Nanobody design against ribonuclease P protein

The target is the protein component of ribonuclease P from Eubacteriales.

Target sequence: MKFTTSLKKNHEFKRVYTRGKSVASSHVVLYCLKNGYNANRLGITVGSKVGNAVIRNRVRRRLKEIYRISEDMFSKGWDLVLVSRVRAGEADFKEIRSDFLQVAAKLGLVKQPGLKKEC

Starting nanobody, numbered sequentially along the chain: QVKLQESGGGLVQPGESLTLSCAVSVRIDDEFMMGWYRQAPGKQREMVASIAFGDQIFYLDSVKGRFTVSRDNTKNTVKLQMNSLKPEDTAIYYCNAARPGIGGRPDYWGQGTQVTVSS

The two are predicted to dock like this:
């Protein structure tokens, strides 16, 4: 990751869930909250109904990878929580990635070519 | 339309317990963020306990170890077990529900139930 660190502490998740904006898709929900830094922080939540521990760990790794390969497209200054929905446990990587990019765009988190870095 | 109905408030002595219950008019699932807020006279409303996606539970620091929040999706209820009550816990307690959606997160509120801990 180039400008993103982990969101790990309970109160950090609490702030994003309670104060942030969110958009849902079939496979994921993405939350965002401005953080005032020139960096991003990413938390990942995989619910227990997604599957057993093996399935949940695979989904977590996939969500992290999907963000990692897309990181350069993102505006800086955001605390993010990426939540898997139940369908993500059985979905193809491309389906989850497509949903992720769509919800990120709807939240205004993706930079556009030729635009300044305001988001 | 989501409607929330609180019950279980009342007048108690310090050290006693109460259980608040919130009935939700629609089927709830793990994608609802559910919780309890309180407001004492002359003070701002504050989050007391909240259940977010996965197993993430948040508490106000002053109630940790004394209060327990839980939900039962089959009964469409959210409960707050309040043990070792203190006069400073006196407030109107509100049930809150939020669900991720396109363009934001709508919040739904109950009418509130009074909890009074005599001094």
């Amino acid at each position: 990751m180039k400008f993103t660190t982990s969101l790990k502490k309970n109160h950090e998740f609490k702030r994003v869930y309670t104060r942030g904006k969110s958009v849902a898709s079939s496979h994921v929900v993405l939350y965002c909250l401005k953080n005032g830094y020139n960096a991003n922080r990413l938390g990942i939540t995989v619910g227990s109904k997604v599957g057993n521990a093996v399935i949940r760990n695979r989904v977590r790794r996939r969500l992290k990878e999907i963000y990692r390969i897309s990181e350069d497209m993102f505006s800086k200054g955001w605390d993010l929580v990426l939540v898997s929905r139940v369908r993500a446990g059985e979905a193809d990587f491309k389906e989850i990635r497509s949903d992720f990019l769509q919800v990120a765009a709807k939240l205004g988190l993706v930079k556009q070519p030729g635009l300044k870095k305001e988001c | 339309q989501v409607k929330l109905q609180e019950s279980g408030g009342g007048l108690v002595q310090p050290g006693e317990s109460l259980t608040l219950s919130c009935a939700v008019s629609v089927r709830i699932d793990d994608e609802f963020m559910m919780g309890w807020y309180r407001q004492a006279p002359g003070k701002q409303r504050e989050m007391v306990a909240s259940i977010a996606f996965g197993d993430q539970i948040f508490y106000l620091d002053s109630v940790k170890g004394r209060f327990t929040v839980s939900r039962d999706n089959t009964k469409n209820t959210v409960k707050l077990q309040m043990n070792s009550l203190k006069p400073e816990d006196t407030a109107i307690y509100y049930c809150n529900a939020a669900r991720p959606g396109i363009g934001g997160r709508p919040d739904y509120w109950g009418q509130g139930t009074q909890v009074t801990v005599s001094s």

All structures and binding effects described here are computed, and none has been measured.

The first trial changes binder glycine 101 to aspartate, in CDR3. Predicted binding is about level with that of the parent sequence, meaning the best design so far. Gly101 only grazes target Ser22, Val23 and Ala24, while Asp101 forms a hydrogen bond with Ala24. That bond joins the two backbones and makes no use of the new carboxylate. The replacement is not kept.

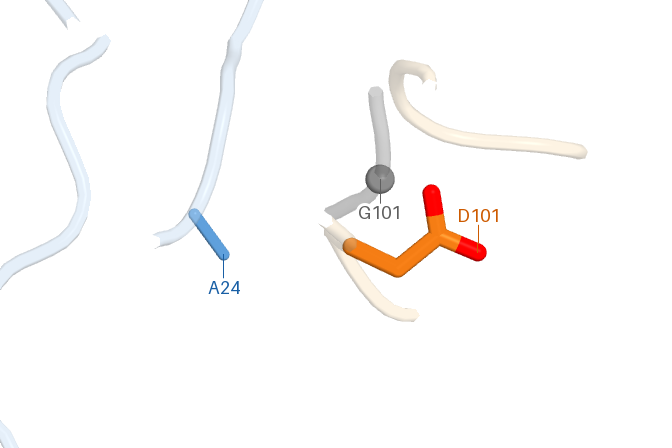
Glycine 101 to aspartate beside target Ala24, with the old side chain gray, the new one orange and target residues blue. These views use one predicted model apiece and draw its polar contacts as dashes; only those that persist from model to model count as bonds in the text.

Trial 2 changes phenylalanine 58 to aspartate, in CDR2, and the variant is predicted to bind more weakly. Phe58 lies against Asn10, Phe13, Lys14 and Tyr17 on a target helix. Asp58 instead touches target Lys9 and Asn10 and hydrogen-bonds to the Asn10 backbone. The binder shifts, gaining contacts elsewhere but losing the salt bridge from its Glu31 to target Arg85 and the packing of its Met47 and Ala52. A small charged group probably cannot cover the helix as the ring does.

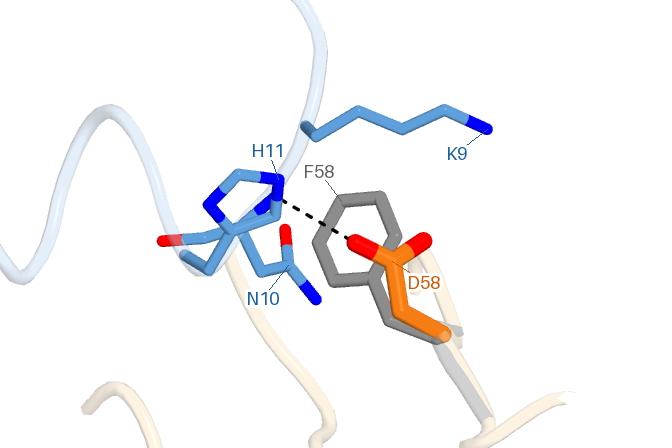
Phenylalanine 58 to aspartate near target Lys9, Asn10 and His11, with the old binder overlaid on the new pose.

Trial 3 combines isoleucine 57 to leucine with phenylalanine 58 to tryptophan. Computed binding goes down sharply. In the parent sequence, the backbone of Ile57 hydrogen-bonds to target Asn10, next to the Phe58 contact, but the variant has no reliable placement on the target. The larger indole may fit the helix poorly, although this trial cannot separate the two replacements.

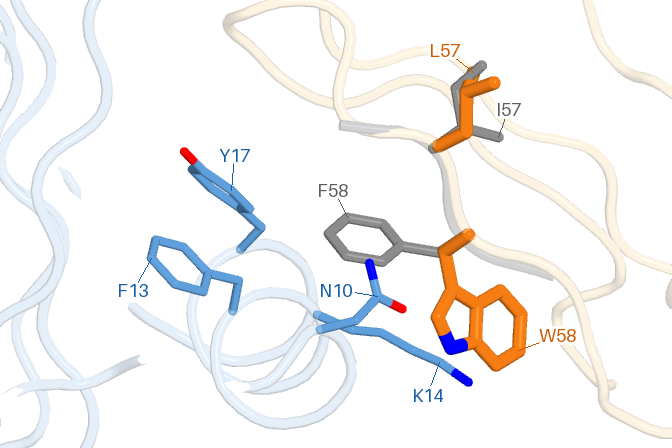
Isoleucine 57 to leucine and phenylalanine 58 to tryptophan, overlaid on the earlier pose by target Asn10, Phe13, Lys14 and Tyr17.

In trial 4, aspartate 30 to serine in CDR1 has a negative predicted effect. Asp30 forms a salt bridge with target Lys49, and with serine the binding mode becomes uncertain. A short, neutral side chain cannot pair charges, which suggests that an acid is useful against this basic part of the target.

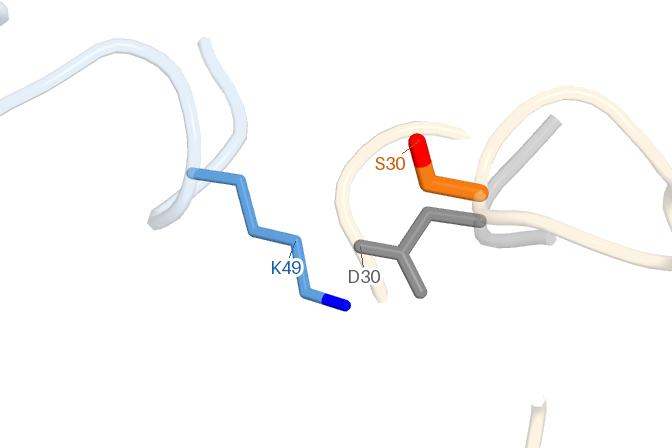
Aspartate 30 to serine, shown with target Lys49.

Trial 5 changes aspartate 107 to threonine, in CDR3, leaving predicted binding essentially unchanged. Neither residue makes lasting contact with the target, so this charge appears to matter little. The parent sequence stays as it is.

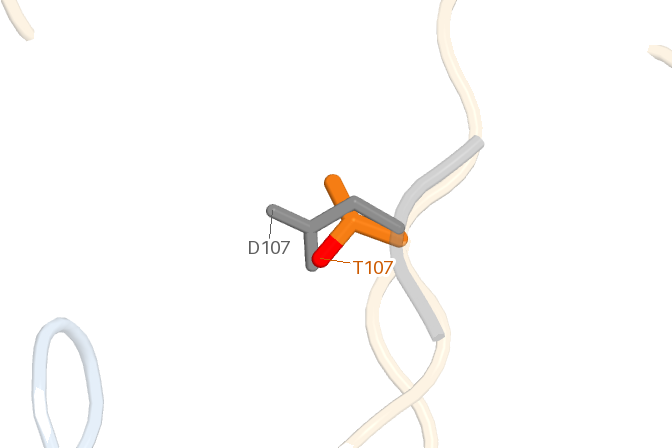
Aspartate 107 to threonine, with no target residue near enough to draw.

With phenylalanine 58 to leucine, in trial 6, the nanobody is predicted to bind much more weakly. The packing on target Asn10, Phe13, Lys14 and Tyr17 gives way to a complex that cannot be modelled with confidence. Leucine is hydrophobic but smaller and not flat, so the helix seems to need the shape of the ring as well as its nonpolar surface.

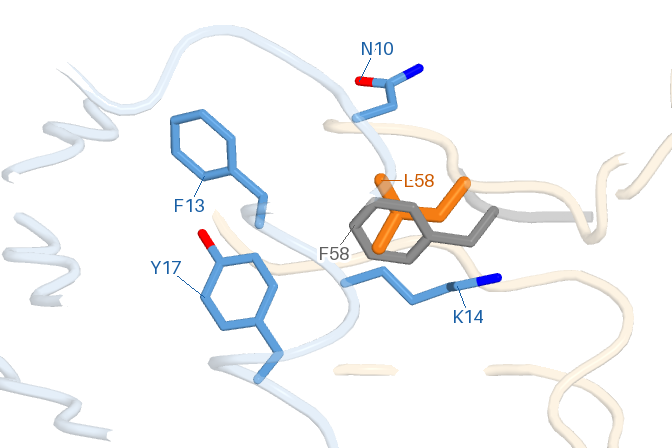
Phenylalanine 58 to leucine beside target Asn10, Phe13, Lys14 and Tyr17.

Trial 7 changes alanine 52 to tyrosine, in CDR2, and computed binding goes down. The methyl group of Ala52 rests on target Tyr17, whereas the tyrosine variant finds no well-defined position. There is probably too little room for another ring here.

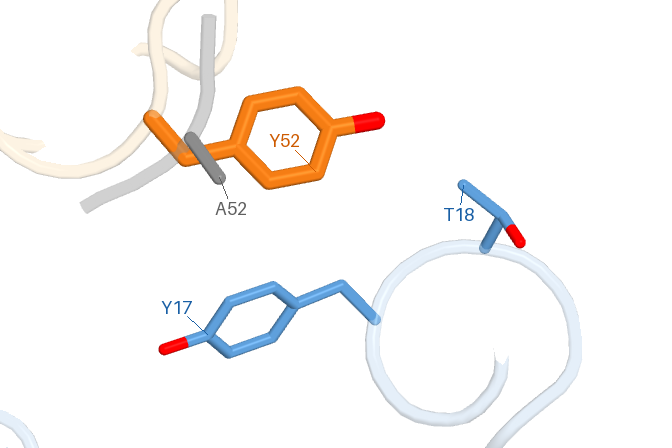
Alanine 52 to tyrosine next to target Tyr17 and Thr18.

Trial 8 changes isoleucine 102 to serine, in CDR3. The predicted effect is strongly positive, and this becomes the parent sequence. Ile102 only brushes target Lys106, and Ser102 only brushes target Ser22, so the explanation probably lies around them. Binder Gly103 gains a backbone hydrogen bond to Ser22, Pro100 moves from target Val29 to Arg85, and Glu31 hydrogen-bonds to the backbone of target Val86. Removing a bulky, poorly buried hydrophobic group may let the loop settle against the target's strands.

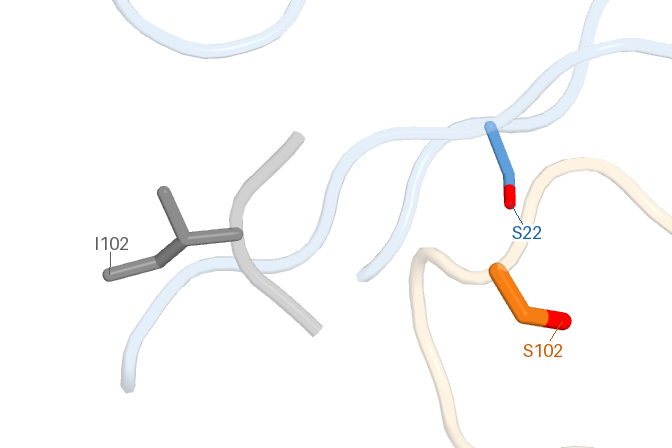
Isoleucine 102 to serine near target Ser22, with the old binder overlaid on the new pose.

In trial 9, proline 100 to threonine makes computed binding fall steeply. Pro100 packs against target Arg85 in the parent sequence, and the threonine variant cannot be placed reliably. Proline restricts the backbone as well as offering a nonpolar ring, so the replacement may cost both a contact and the shape of CDR3.

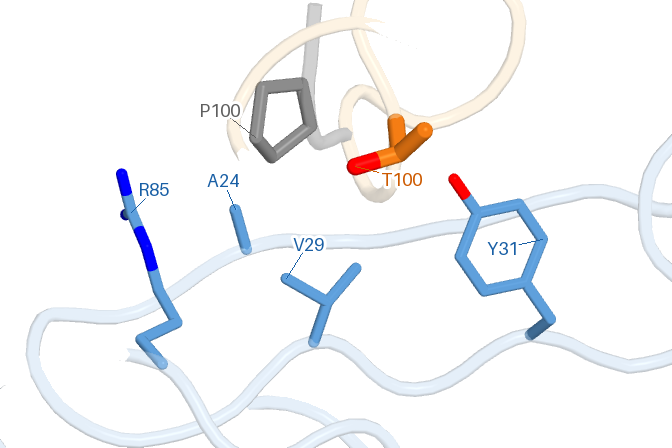
Proline 100 to threonine, overlaid on the earlier pose among target Ala24, Val29, Tyr31 and Arg85.

Trial 10 pairs glycine 54 to alanine, in CDR2, with glycine 104 to aspartate, in CDR3. The variant is predicted to bind more weakly. Ala54 skims target Thr45, Val46 and Gly47 just as glycine does, and Asp104 trades light contacts around target Tyr17 and Tyr31 for one with Lys21. Binder Asp30 bridges to Lys49, but the new Glu31, Pro100 and Gly103 contacts from trial 8 disappear. Either replacement could be responsible.

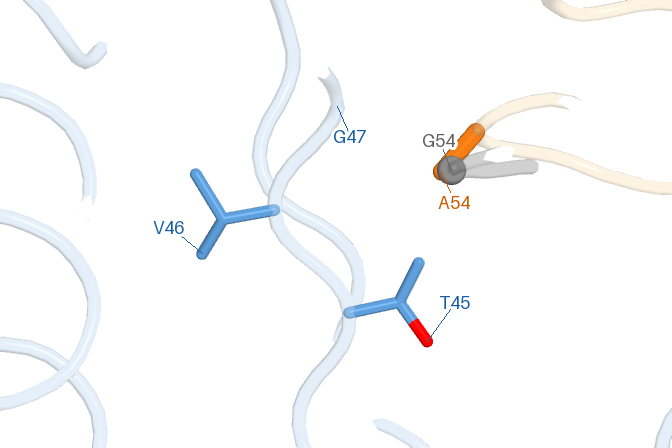
Glycine 54 to alanine alongside target Thr45, Val46 and Gly47.

Trial 11 changes glycine 104 to histidine alone, and the predicted effect is negative. His104 has no persistent target contact, giving up even the glancing ones of glycine. Binder Phe53 loses its packing on target Tyr17, Glu31 loses its bond to Val86, and Pro100 returns from Arg85 to Val29. Both variants with a side chain at 104 disturb similar contacts, suggesting that the loop depends on glycine's small size or flexibility.

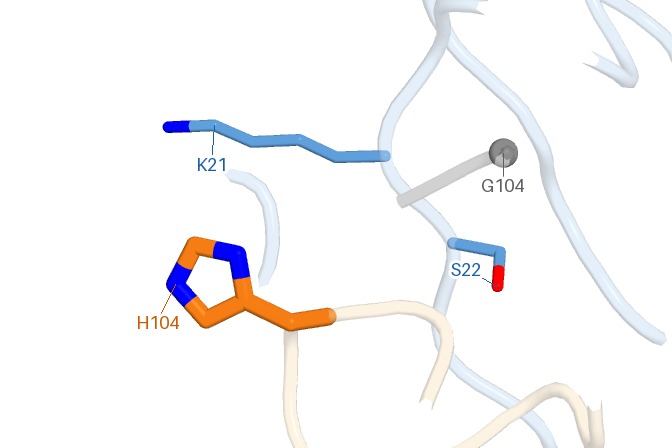
Glycine 104 to histidine near target Lys21 and Ser22, with the old binder overlaid on the new pose.

Trial 12 changes phenylalanine 53 to tyrosine, in CDR2, and glycine 103 to tyrosine, in CDR3. Computed binding goes down. Phe53 packs on target Tyr17, Tyr31 and Val83, of which Tyr53 keeps only Val83. Tyr103 packs on and hydrogen-bonds to target Lys21 in place of glycine's backbone bond to Ser22, and the Glu31 bond to Val86 and Pro100 packing on Arg85 are lost. A hydroxyl in a largely nonpolar patch or extra bulk in CDR3 could each explain the result.

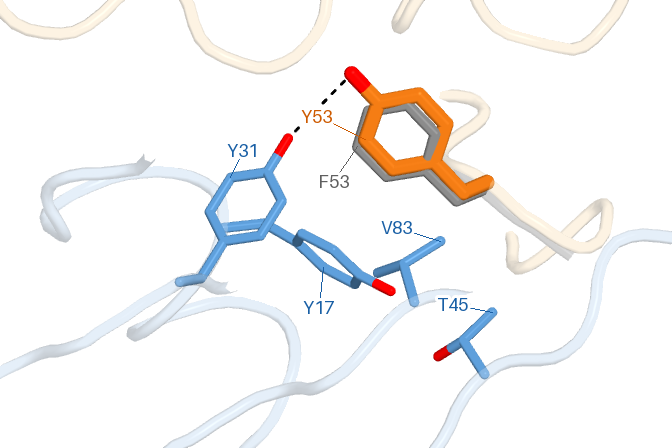
Phenylalanine 53 to tyrosine among target Tyr17, Tyr31, Thr45 and Val83.

Trial 13 combines phenylalanine 53 to isoleucine with isoleucine 57 to leucine. This variant is predicted to bind more tightly, and both replacements enter the parent sequence. Ile53 keeps the packing on target Tyr31 and Val83 and meets Tyr17 through a backbone hydrogen bond. Leu57 preserves the backbone bond to target Asn10, and binder Asp55 gains a bond to the backbone of target Ser48. A more compact residue at 53 may let CDR2 sit closer, but neither replacement is isolated. Since leucine is tolerated here, tryptophan is the likelier cause of the predicted loss in trial 3.

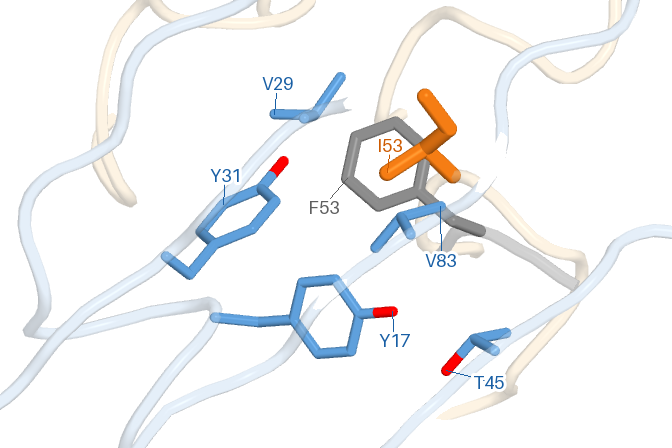
Phenylalanine 53 to isoleucine among target Tyr17, Val29, Tyr31, Thr45 and Val83.

In trial 14, proline 106 to threonine in CDR3 makes computed binding go up, and the replacement is carried forward. Neither residue holds a contact with the target. The visible change is in CDR1, where Asp30 takes over from Glu31 in packing on target Arg85 and bonding to the Val86 backbone, and also forms a salt bridge with Arg85. The effect is presumably indirect, and the contacts do not show how it arises.

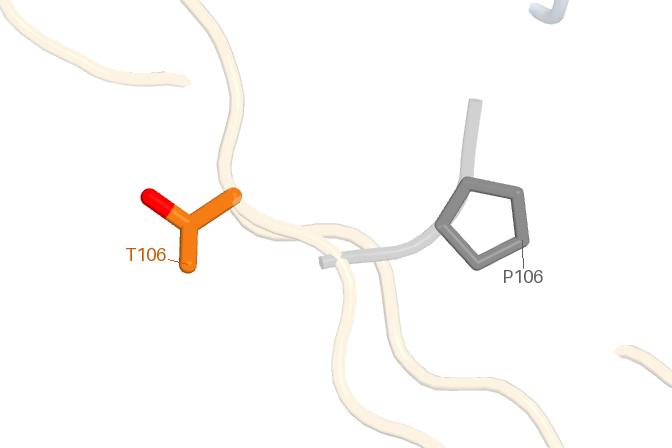
Proline 106 to threonine, with the old binder overlaid on the new pose and no target residue near enough to draw.

Trial 15 changes isoleucine 53 to proline, with a negative predicted effect. In the current parent sequence, Ile53 packs on target Val83. Pro53 instead packs on Tyr17 and Tyr31 and makes a backbone hydrogen bond to Tyr17. Despite new contacts elsewhere, including a salt bridge from binder Asp29 to target Arg85, Asp55 loses its packing on target Gly47 and Gly104 loses its backbone bond to Ser22. Proline's rigidity may distort the fit of the loops.

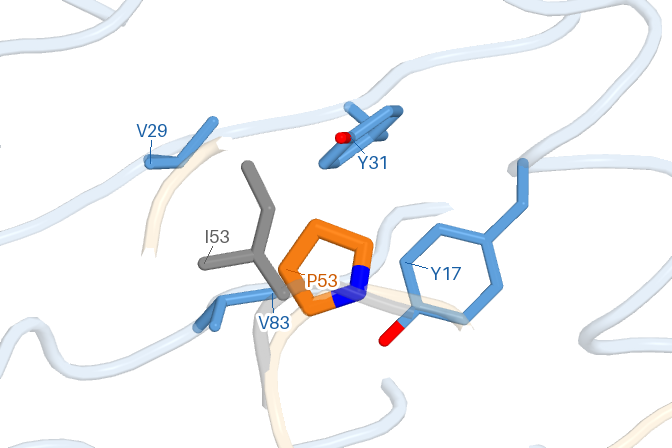
Isoleucine 53 to proline among target Tyr17, Val29, Tyr31 and Val83.

Trial 16 changes phenylalanine 58 to arginine, and the nanobody is predicted to bind far more weakly. The ring's contacts with target Asn10, Phe13, Lys14 and Tyr17 are replaced by no dependable binding mode. A flexible, positive side chain is probably a poor match for aromatic surface bordered by lysine. As with every other replacement at 58, the likely common problem is losing the fit of the phenyl ring.

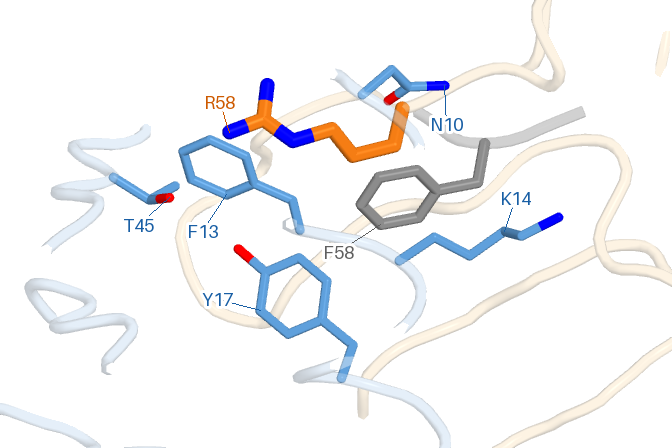
Phenylalanine 58 to arginine beside target Asn10, Phe13, Lys14, Tyr17 and Thr45.

The best design overall comes from trial 14 and carries Ile53, Leu57, Ser102 and Thr106. Its interface is modelled with confidence, and it is predicted to bind much more tightly than the starting nanobody.

Final sequence: QVKLQESGGGLVQPGESLTLSCAVSVRIDDEFMMGWYRQAPGKQREMVASIAIGDQLFYLDSVKGRFTVSRDNTKNTVKLQMNSLKPEDTAIYYCNAARPGSGGRTDYWGQGTQVTVSS

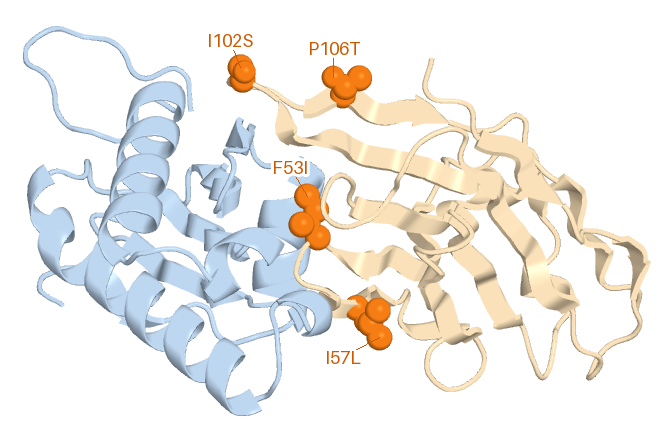
The final complex, with the target pale blue, the binder pale orange and side chains that differ from the start as orange spheres.

The predictions favor a binder that covers the target helix from Asn10 to Tyr17 with closely fitting nonpolar groups. Phenylalanine at binder position 58 is central, supported by Met47 against target Lys14 and by Met33 and a small Ala52 against Tyr17. Position 53 suits a hydrophobic residue that reaches target Val83, with isoleucine favored in combination with Leu57, whose backbone bonds to Asn10.

Around that core, the predictions favor acidic residues at binder positions 30 and 31, facing target Arg85, and Asp55 hydrogen-bonding to Ser48. CDR3 does best with Pro100, which rests on target Val29 in the final model, followed by small residues at 102 to 104 that let its backbone reach Ser22. Threonine is preferred to proline at 106, although it makes no steady contact. The changes to avoid are substituting Phe58 or Pro100, removing the charge at 30, putting proline at 53, and adding bulk at 52 or within the small residues of CDR3.